The target is a bacterial plasmid stabilization protein.

Target sequence: MKIVFLESSAPDVAWFRFYYQSVFPDGARRAGLQFKALQTTLAANPYAGHPSDTGRDVRELFIPRTPFTLIYRVTPQQIEVLRLWDTRRGDTF

Starting nanobody, numbered sequentially along the chain: QVQLQESGGGLVQAGGSLRLSCAASEHISSIKAMGWFRQAPGKEREFVAAIVWIDGSTYYADSVKGRFTISRDNAKRTQYLQMSSLKPEDTAVYYCAASTLFLLVTEAEFYDYWGQGTQVTVSS

Structure prediction before any mutation:
């Protein structure tokens, strides 16, 4: 199933890239491998994440060994990523 | 199977310009970044430029900064490399690449899809 990052996630993507470019560059390679593996898993198992309290049909899937969680929904055509949330910022998504 | 299709290579005089294009197949379902790499005979493949698909952020190798410009057209699923002020040392096979990752866009090992390459030859 196709995974699409919606415009709502663009600032999160910018922070994610900045984090691994400037804050924790030593972790960038591992994070990249984890993120690729997670996307492969999610594409094969769209409901791998757990239900989220933030909305109906919204799910959460943690990226292992990173502070980041995918906030997403499943549609008949595609998986839509609403947020790529740094969990250290608290519940402000 | 051809998932990325380059075009626009050729022979050009030093100081000249070329524009490379690369169209991605519909079968590449999750492009997060696209880039260009090049390889001259007897040399390692090297990073040239990349663009992050969602926000248009661009990256360039120091050797091409100010001379090359990468851009995208999301509707056509196509990236472009405008090469200006070309030098003989720019002579190489240029490869289009696409990644499902928006990290490490300068690292070839994190690109999942590769074109077959297009020759650029800059004569003095």
């Amino acid at each position: 199933m196709k995974i699409v990052f919606l415009e709502s996630s663009a600032p999160d993507v910018a922070w994610f890239r900045f984090y691994y470019q400037s804050v924790f560059p030593d972790g960038a390679r591992r994070a990249g491998l984890q993120f690729k593996a997670l996307q492969t898993t999610l594409a094969a198992n769209p409901y791998a994440g757990h239900p989220s309290d933030t909305g109906r049909d919204v799910r959460e899937l943690f990226i292992p060994r990173t502070p980041f969680t995918l906030i997403y929904r499943v549609t008949p055509q595609q998986i839509e990523v609403l947020r790529l949330w740094d969990t250290r910022r608290g519940d402000t998504f | 199977q051809v998932q990325l299709q380059e075009s626009g290579g050729g022979l050009v005089q030093a100081g000249g310009s070329l524009r490379l294009s690369c169209a991605a197949s519909e079968h590449i379902s999750s492009i997060k970044a696209m880039g260009w790499f090049r390889q001259a005979p007897g040399k390692e493949r090297e990073f040239v430029a990349a663009i992050v698909w969602i926000d248009g952020s661009t990256y360039y190798a120091d050797s091409v900064k100010g001379r090359f410009t990468i851009s995208r057209d999301n509707a056509k699923r196509t990236q472009y490399l405008q090469m200006s002020s070309l030098k003989p040392e720019d002579t190489a096979v240029y490869y289009c690449a696409a990644s499902t990752l928006f990290l490490l866009v300068t690292e070839a090992e994190f690109y999942d899809y590769w074109g077959q390459g297009t020759q650029v030859t800059v004569s003095s």

All structures and outcomes here come from computed predictions of the interface, not from measurements of binding.

## Variant 1

Problem: Predicted gain, loss or no change from the nanobody mutations Ser29Gly/Lys32Gln/Leu103Tyr?

Solution: Gain, and this variant becomes the current lead. In CDR3, Tyr103 keeps leucine's packing against target Phe16, Arg17 and Tyr20, trades Ala31 for Ala28 and Gly32, and hydrogen bonds to the backbone of those last two. Tyrosine suits such a site because it offers both a ring and a hydroxyl. In CDR1, Gln32 still packs against target Phe5 but lacks lysine's hydrogen bond to Gln39, while Gly29 only grazes target Lys2. The tyrosine is a plausible contributor, but no mutation is tested alone.

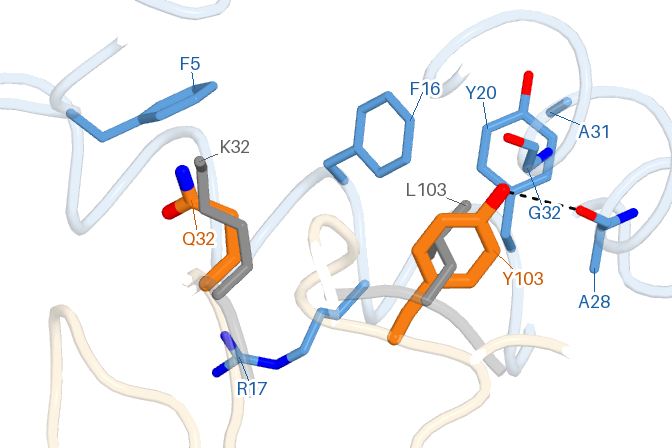
Leu103Tyr and Lys32Gln near target Phe5, Phe16, Tyr20, Ala28 and Gly32, with old side chains gray, new ones orange and target residues blue. Each close-up shows one of several predicted models, with close polar atoms joined by dashes; the text counts only contacts that most of the models share.

## Variant 2

Problem: Claim: the Val52Arg variant is predicted to bind better than the current lead. Agree or disagree?

Solution: Disagree; it is predicted to bind far worse. Val52 in CDR2 lightly touches target Arg17, and the variant has no reliable modelled arrangement on the target. A long, positive side chain beside another arginine could cause both crowding and repulsion.

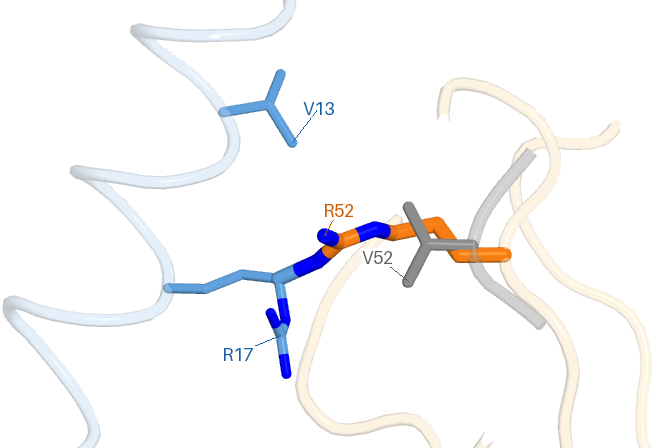
Val52Arg with target Val13 and Arg17.

## Variant 3

Problem: Going by prediction, is Tyr59Val/Leu104Arg worth pursuing for binding?

Solution: No, predicted binding is much weaker. Valine cannot make the hydrogen bond from Tyr59 in CDR2 to target Arg17, and binder Asp55 and Ser57 also lose their polar links to that arginine. In CDR3, Leu104 packs against target Ala28, whereas Arg104 brings a positive charge close to target Arg29. Either mutation could be costly.

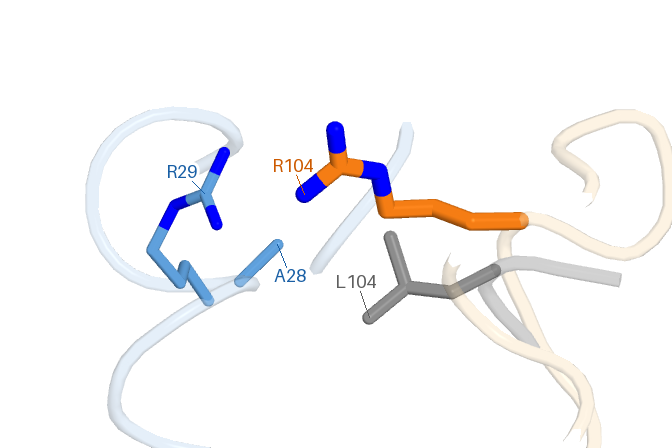
Leu104Arg with target Ala28 and Arg29.

## Variant 4

Problem: Predict the direction in which Gln32Val shifts affinity for the target.

Solution: Downward; predicted affinity drops sharply. Gln32 in CDR1 rests against Phe5 on a target strand, but with valine no dependable complex emerges. The short, branched side chain may lack the reach or polar tip shared by lysine and glutamine.

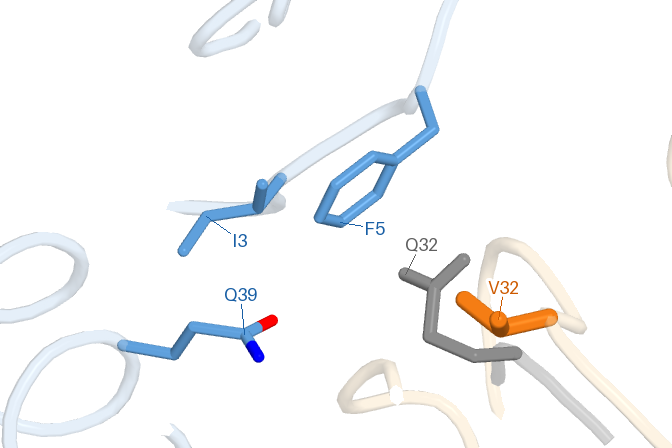
Gln32Val with target Ile3, Phe5 and Gln39.

## Variant 5

Problem: Would Ser30Asp/Thr100Val be expected to outcompete the current lead for the target?

Solution: No, it would probably lose by a wide margin. Ser30 in CDR1 hydrogen bonds to the backbone of target Ile3, while Asp30 merely brushes Lys2. Thr100 in CDR3 hydrogen bonds to target Lys36 and, through its backbone, to Gln39. Valine has a similar shape but no hydroxyl, and it holds no stable contact. Both sites lose polar links, so the blame cannot be divided.

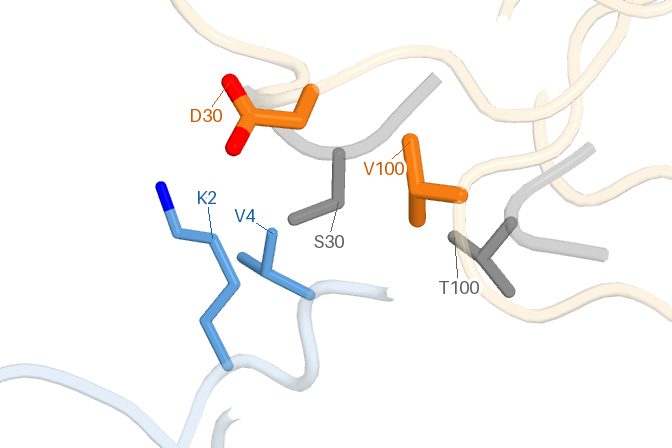
Ser30Asp and Thr100Val with target Lys2 and Val4, the old binder laid onto the new pose.

## Variant 6

Problem: Predicted gain, loss or no change from Leu101Gln/Glu109Asp/Phe110Arg?

Solution: A large loss. All three sites lie in CDR3. Leu101 packs against Gly32, Phe35 and Lys36 of a target helix, and Gln101 keeps only Gly32. Phe110 lies against target Arg29, Leu33 and Lys36, whereas Arg110 sets a like charge beside Arg29. Asp109 preserves the salt bridge to that arginine, so lost nonpolar packing and repulsion are the likelier causes.

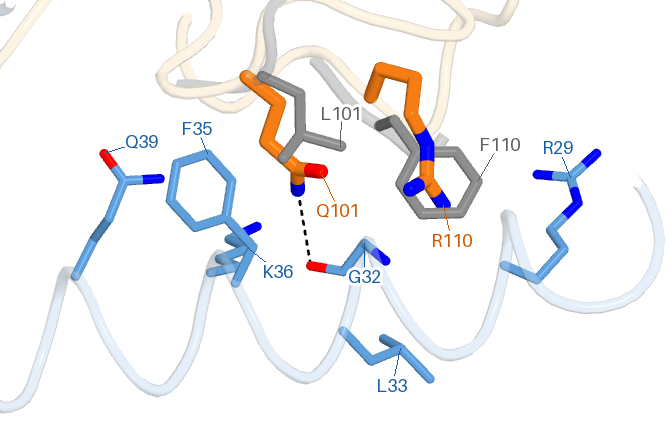
Phe110Arg and Leu101Gln with target Arg29, Gly32, Leu33, Phe35 and Lys36.

## Variant 7

Problem: Claim: Leu104Lys/Phe110Tyr improves predicted binding over the current lead. Agree or disagree?

Solution: Disagree; predicted binding is far weaker. Leucine's packing against target Ala28 gives way to a glancing contact from lysine. Tyr110 only skims the target, losing phenylalanine's packing and its backbone hydrogen bond to target Lys36. Added polarity may suit these sites poorly, though their effects are not separated.

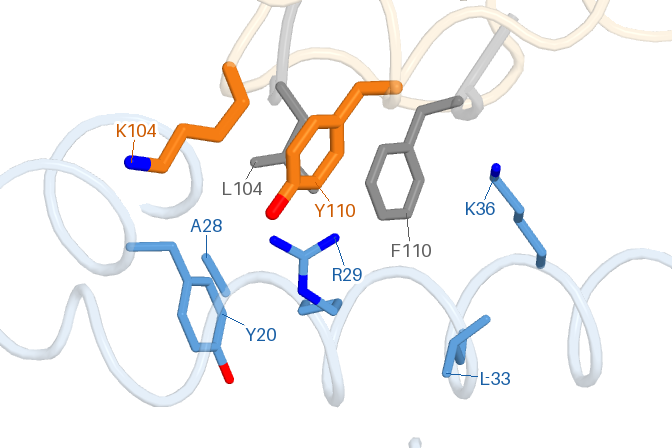
Phe110Tyr and Leu104Lys with target Tyr20, Ala28, Arg29, Leu33 and Lys36.

## Variant 8

Problem: Do the predictions make Asp55Glu/Phe102Tyr worth pursuing for binding?

Solution: No, it fares far worse, with no trustworthy placement on the target. In the current lead, Asp55 in CDR2 forms a salt bridge with target Arg17, and Phe102 in CDR3 sits among target Phe5, Val13, Phe16, Phe35 and Leu84. Glutamate retains the charge, whereas tyrosine would push a hydroxyl into a hydrophobic pocket. That makes Phe102Tyr the stronger suspect, without proving it responsible.

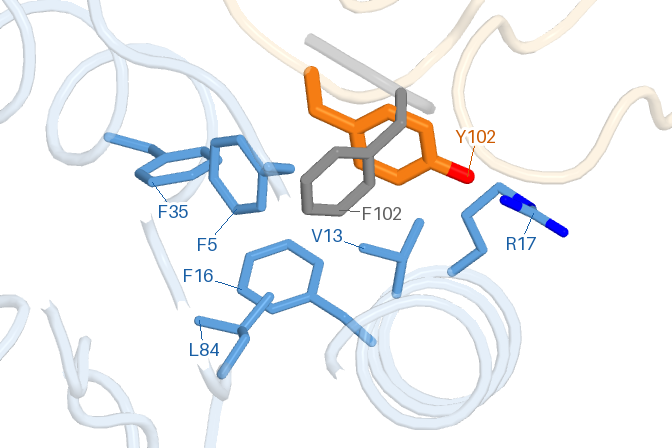
Phe102Tyr with target Phe5, Val13, Phe16, Phe35 and Leu84, the variant laid onto the earlier design's pose.

## Variant 9

Problem: In which direction is Leu104Asn predicted to shift affinity?

Solution: Steeply downward. Asn104 makes only faint contact with target Gln21 and Ala28, where leucine packs against Ala28. Binder Thr100 also loses its hydrogen bond to target Lys36, and Phe110 its packing there. Because this mutation stands alone and adds no charge, it suggests that a nonpolar residue at 104 helps seat the wider CDR3 loop.

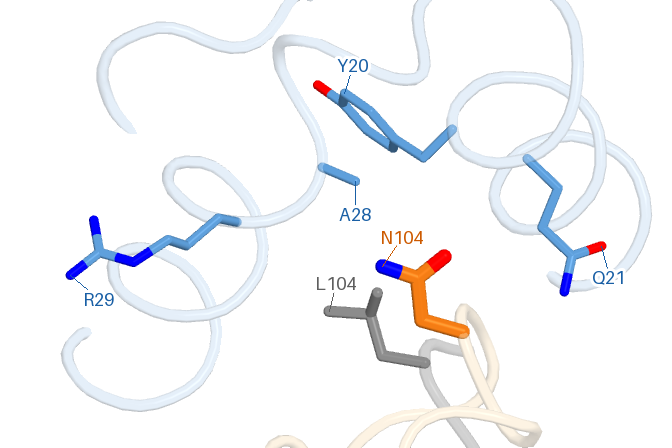
Leu104Asn with target Tyr20, Gln21, Ala28 and Arg29.

## Variant 10

Problem: Would Ile54Val/Asp55Glu/Asp112Phe outcompete the current lead in the predictions?

Solution: No, it would be expected to lose heavily. Shortening Ile54 in CDR2 keeps contact with target Phe5 and Val13 but gives up Ala10. Glu55 maintains the salt bridge to target Arg17 and adds packing against Ala14. In CDR3, Phe112 replaces a salt bridge to target Lys36 with packing, and binder Thr100 and Phe110 lose their holds on that lysine. The disruption around Lys36 may matter, as may the smaller residue at 54.

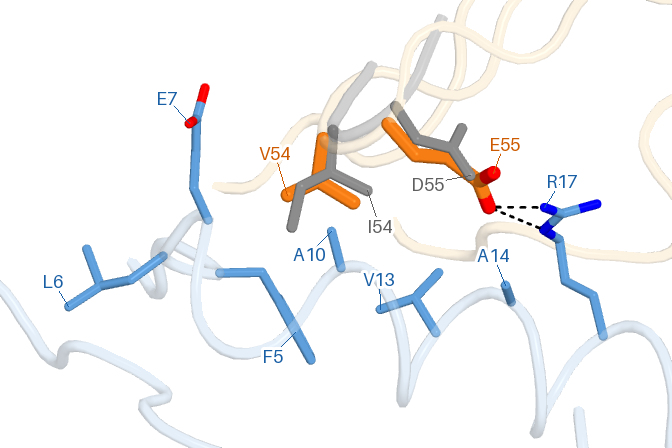
Ile54Val and Asp55Glu with target Phe5, Ala10, Val13, Ala14 and Arg17.

## Variant 11

Problem: Predicted gain, loss or no change from Thr100Tyr/Tyr103Asn/Glu109Asp?

Solution: Loss. Asn103 retains only target Phe16 from tyrosine's broad footprint and makes neither hydrogen bond to the target backbone. Tyr100 keeps its backbone link to target Gln39 but loses the bond to Lys36. Asp109 still pairs with target Arg29, which points toward the other two mutations.

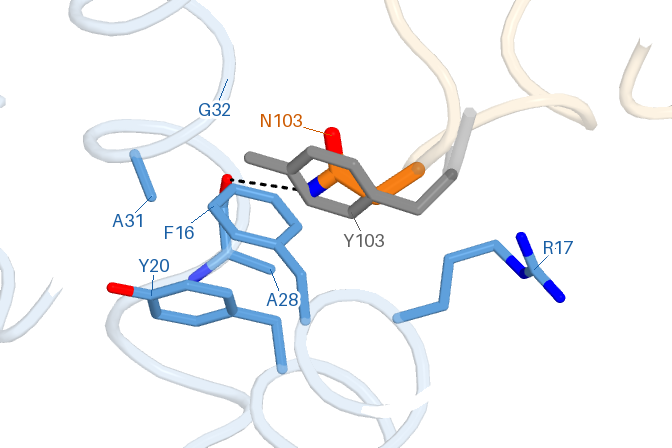
Tyr103Asn with target Phe16, Arg17, Tyr20, Ala28 and Gly32.

## Variant 12

Problem: Claim: Thr100Phe/Tyr103Ala is a better predicted binder than the current lead. Agree or disagree?

Solution: Disagree; it is predicted to be much worse. Ala103 touches only target Phe16, lacking the bulk to span the two helices that tyrosine reaches. Phe100 keeps the backbone bond to target Gln39 but cannot hydrogen bond to Lys36. As in variant 11, positions 100 and 103 change together, so their separate costs are unknown.

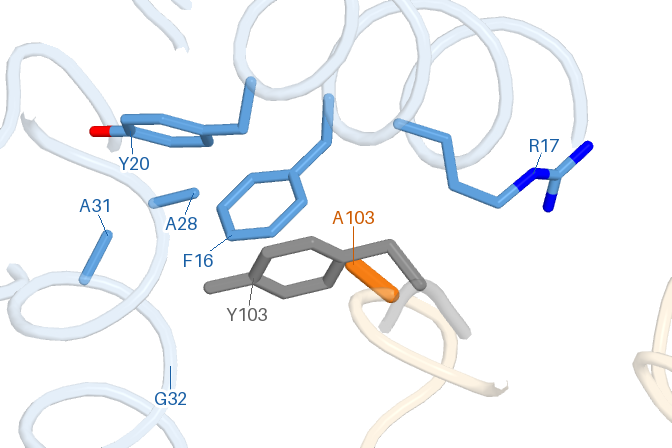
Tyr103Ala with target Phe16, Arg17, Tyr20, Ala28 and Gly32.

## Variant 13

Problem: Is Gly29Ser/Val52Ile worth pursuing for predicted binding?

Solution: Yes, it is predicted to bind better and becomes the current lead. Where glycine grazes target Lys2, the restored Ser29 forms a backbone-to-backbone hydrogen bond with target Ile3. Serine is less flexible and may steady CDR1 against this strand. Binder Ser30 switches its hydrogen bond from target Ile3 to Gln39. Ile52, like valine, only skims target Arg17, so its contacts reveal little about its share of the gain.

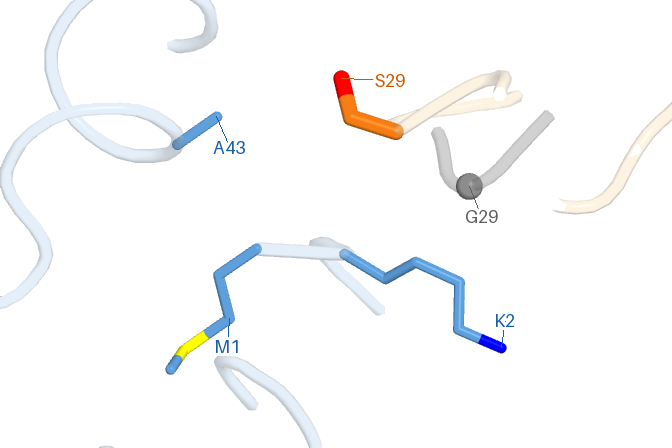
Gly29Ser with target Met1, Lys2 and Ala43.

## Variant 14

Problem: Predict which way Ser30Val moves affinity for the target.

Solution: Upward; predicted affinity rises, and this variant becomes the current lead. Serine's hydrogen bond to target Gln39 is exchanged for valine's packing against both Ile3 and Gln39. This single mutation suggests that a compact nonpolar group is worth more here than a polar bond for which water can compete.

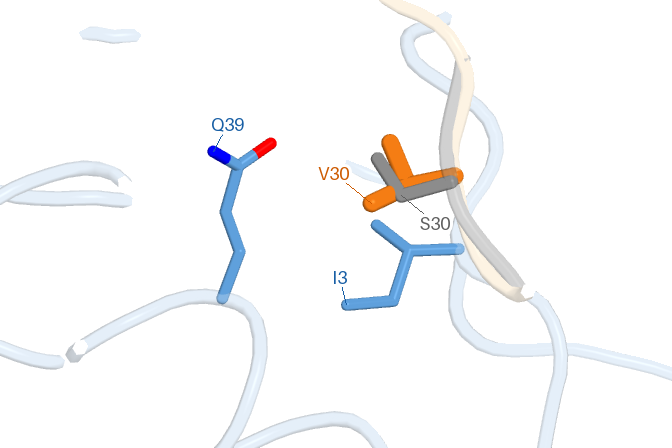
Ser30Val with target Ile3 and Gln39.

## Variant 15

Problem: Would Glu109Trp be expected to outcompete the current lead?

Solution: No, it would plausibly lose. Glu109 in CDR3 forms a salt bridge with target Arg29. Tryptophan packs against the same arginine but cannot balance its charge, and the ring contact apparently does not make up the difference.

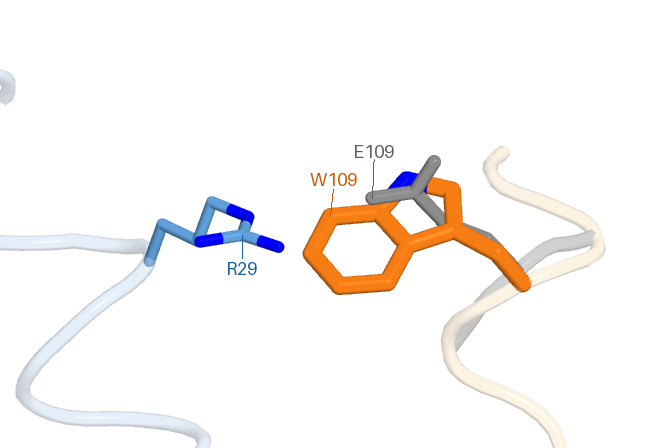
Glu109Trp with target Arg29.

## Variant 16

Problem: Predicted gain, loss or no change from Val30Leu/Phe102Leu?

Solution: A large loss, with no convincing model of the complex. Leucine may be too long for Val30's place against target Ile3 and Gln39. It may also be too small to replace the Phe102 ring among target Val13, Phe16, Phe35 and Leu84. Both mutations are hydrophobic swaps, so shape probably matters at one site or both.

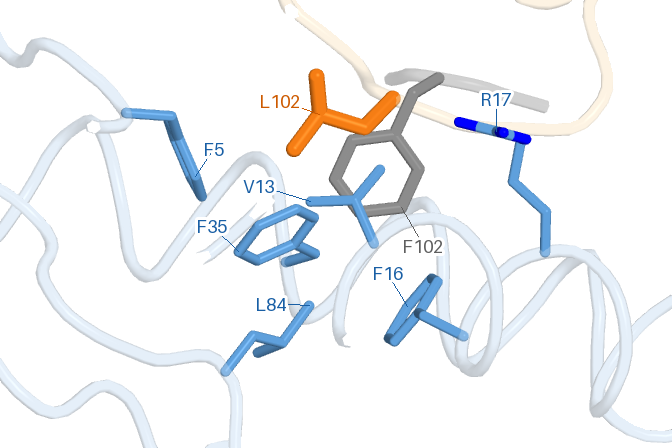
Phe102Leu with target Phe5, Val13, Phe16, Phe35 and Leu84.

## Variant 17

Problem: Claim: Leu104Met is predicted to bind better than the current lead. Agree or disagree?

Solution: Disagree; it is about equal, and Leu104 stays. Both side chains make only light contact with target Ala28 and Arg29. Set beside the asparagine result, this suggests that nonpolar character matters more here than exact shape.

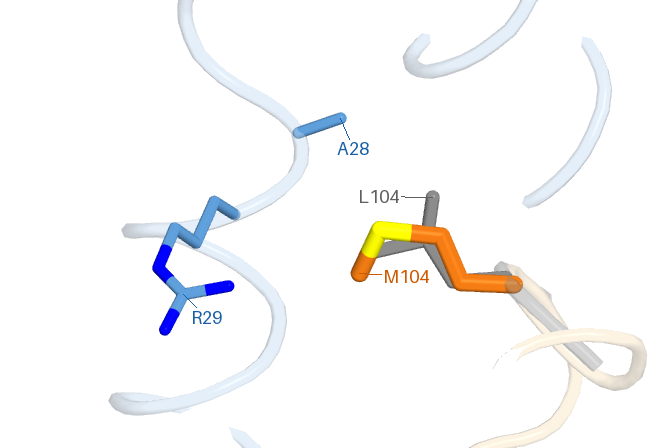
Leu104Met with target Ala28 and Arg29.

## Variant 18

Problem: Judging by prediction, is Asp112Leu worth pursuing for binding?

Solution: No, it is predicted to bind worse. Leucine packs against target Lys36 but forfeits aspartate's salt bridge, and binder Thr100 and Phe110 lose their hydrogen bonds to the same lysine. Binder Leu101 regains packing with target Phe35, apparently too little to compensate. Asp112 may hold Lys36 in place for its other partners.

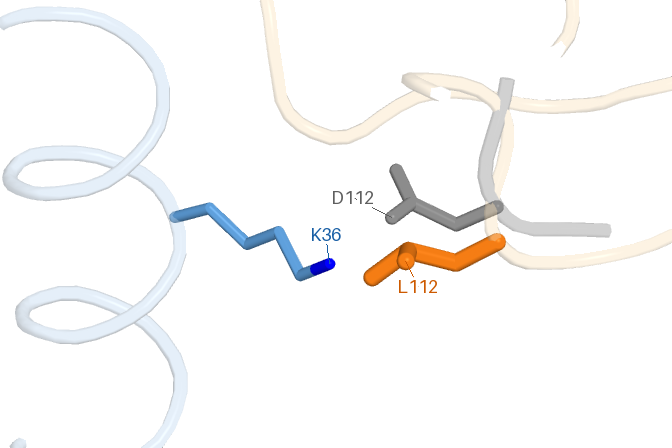
Asp112Leu with target Lys36.

## What the predictions favor

The best design is variant 14, which differs from the start by Ser30Val/Lys32Gln/Val52Ile/Leu103Tyr. Its interface is modelled with confidence, and its predicted binding is far better than that of the starting nanobody.

Final sequence: QVQLQESGGGLVQAGGSLRLSCAASEHISVIQAMGWFRQAPGKEREFVAAIIWIDGSTYYADSVKGRFTISRDNAKRTQYLQMSSLKPEDTAVYYCAASTLFYLVTEAEFYDYWGQGTQVTVSS

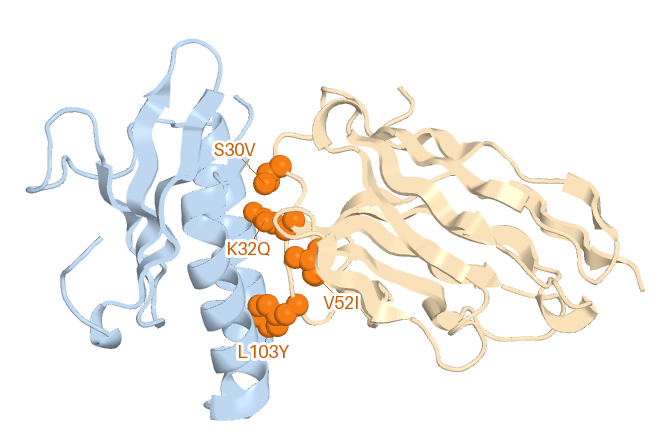
The whole final complex, with the target pale blue, the binder pale orange and side chains that differ from the start as orange spheres.

The predictions favor an interface centered on CDR3. Binder Phe102 fills the target's hydrophobic pocket, while Tyr103 combines ring packing with hydrogen bonds to the backbone of target Ala28 and Gly32. Binder Leu101 and Phe110 add nonpolar packing, although these four positions were only changed alongside others. Position 104 accepts leucine or methionine.

Around this core, the target's positive charges favor complementary partners: an acid at binder 109 for Arg29, an acid at 112 and a threonine hydroxyl at 100 for Lys36, and a hydrogen bond from Tyr59 for Arg17. Near the target's first strand, the favored binder residues are Ser29 for backbone pairing, a compact Val30, Gln32 reaching target Phe5 and Gln39, and a nonpolar Ile54.

The predictions argue against placing positive side chains beside target Arg17 or Arg29, trading the salt bridges at binder 109 and 112 for hydrophobic contact, making 104 polar, or putting valine at 32. With less certainty, they also discourage altering Phe102 or shrinking Tyr103.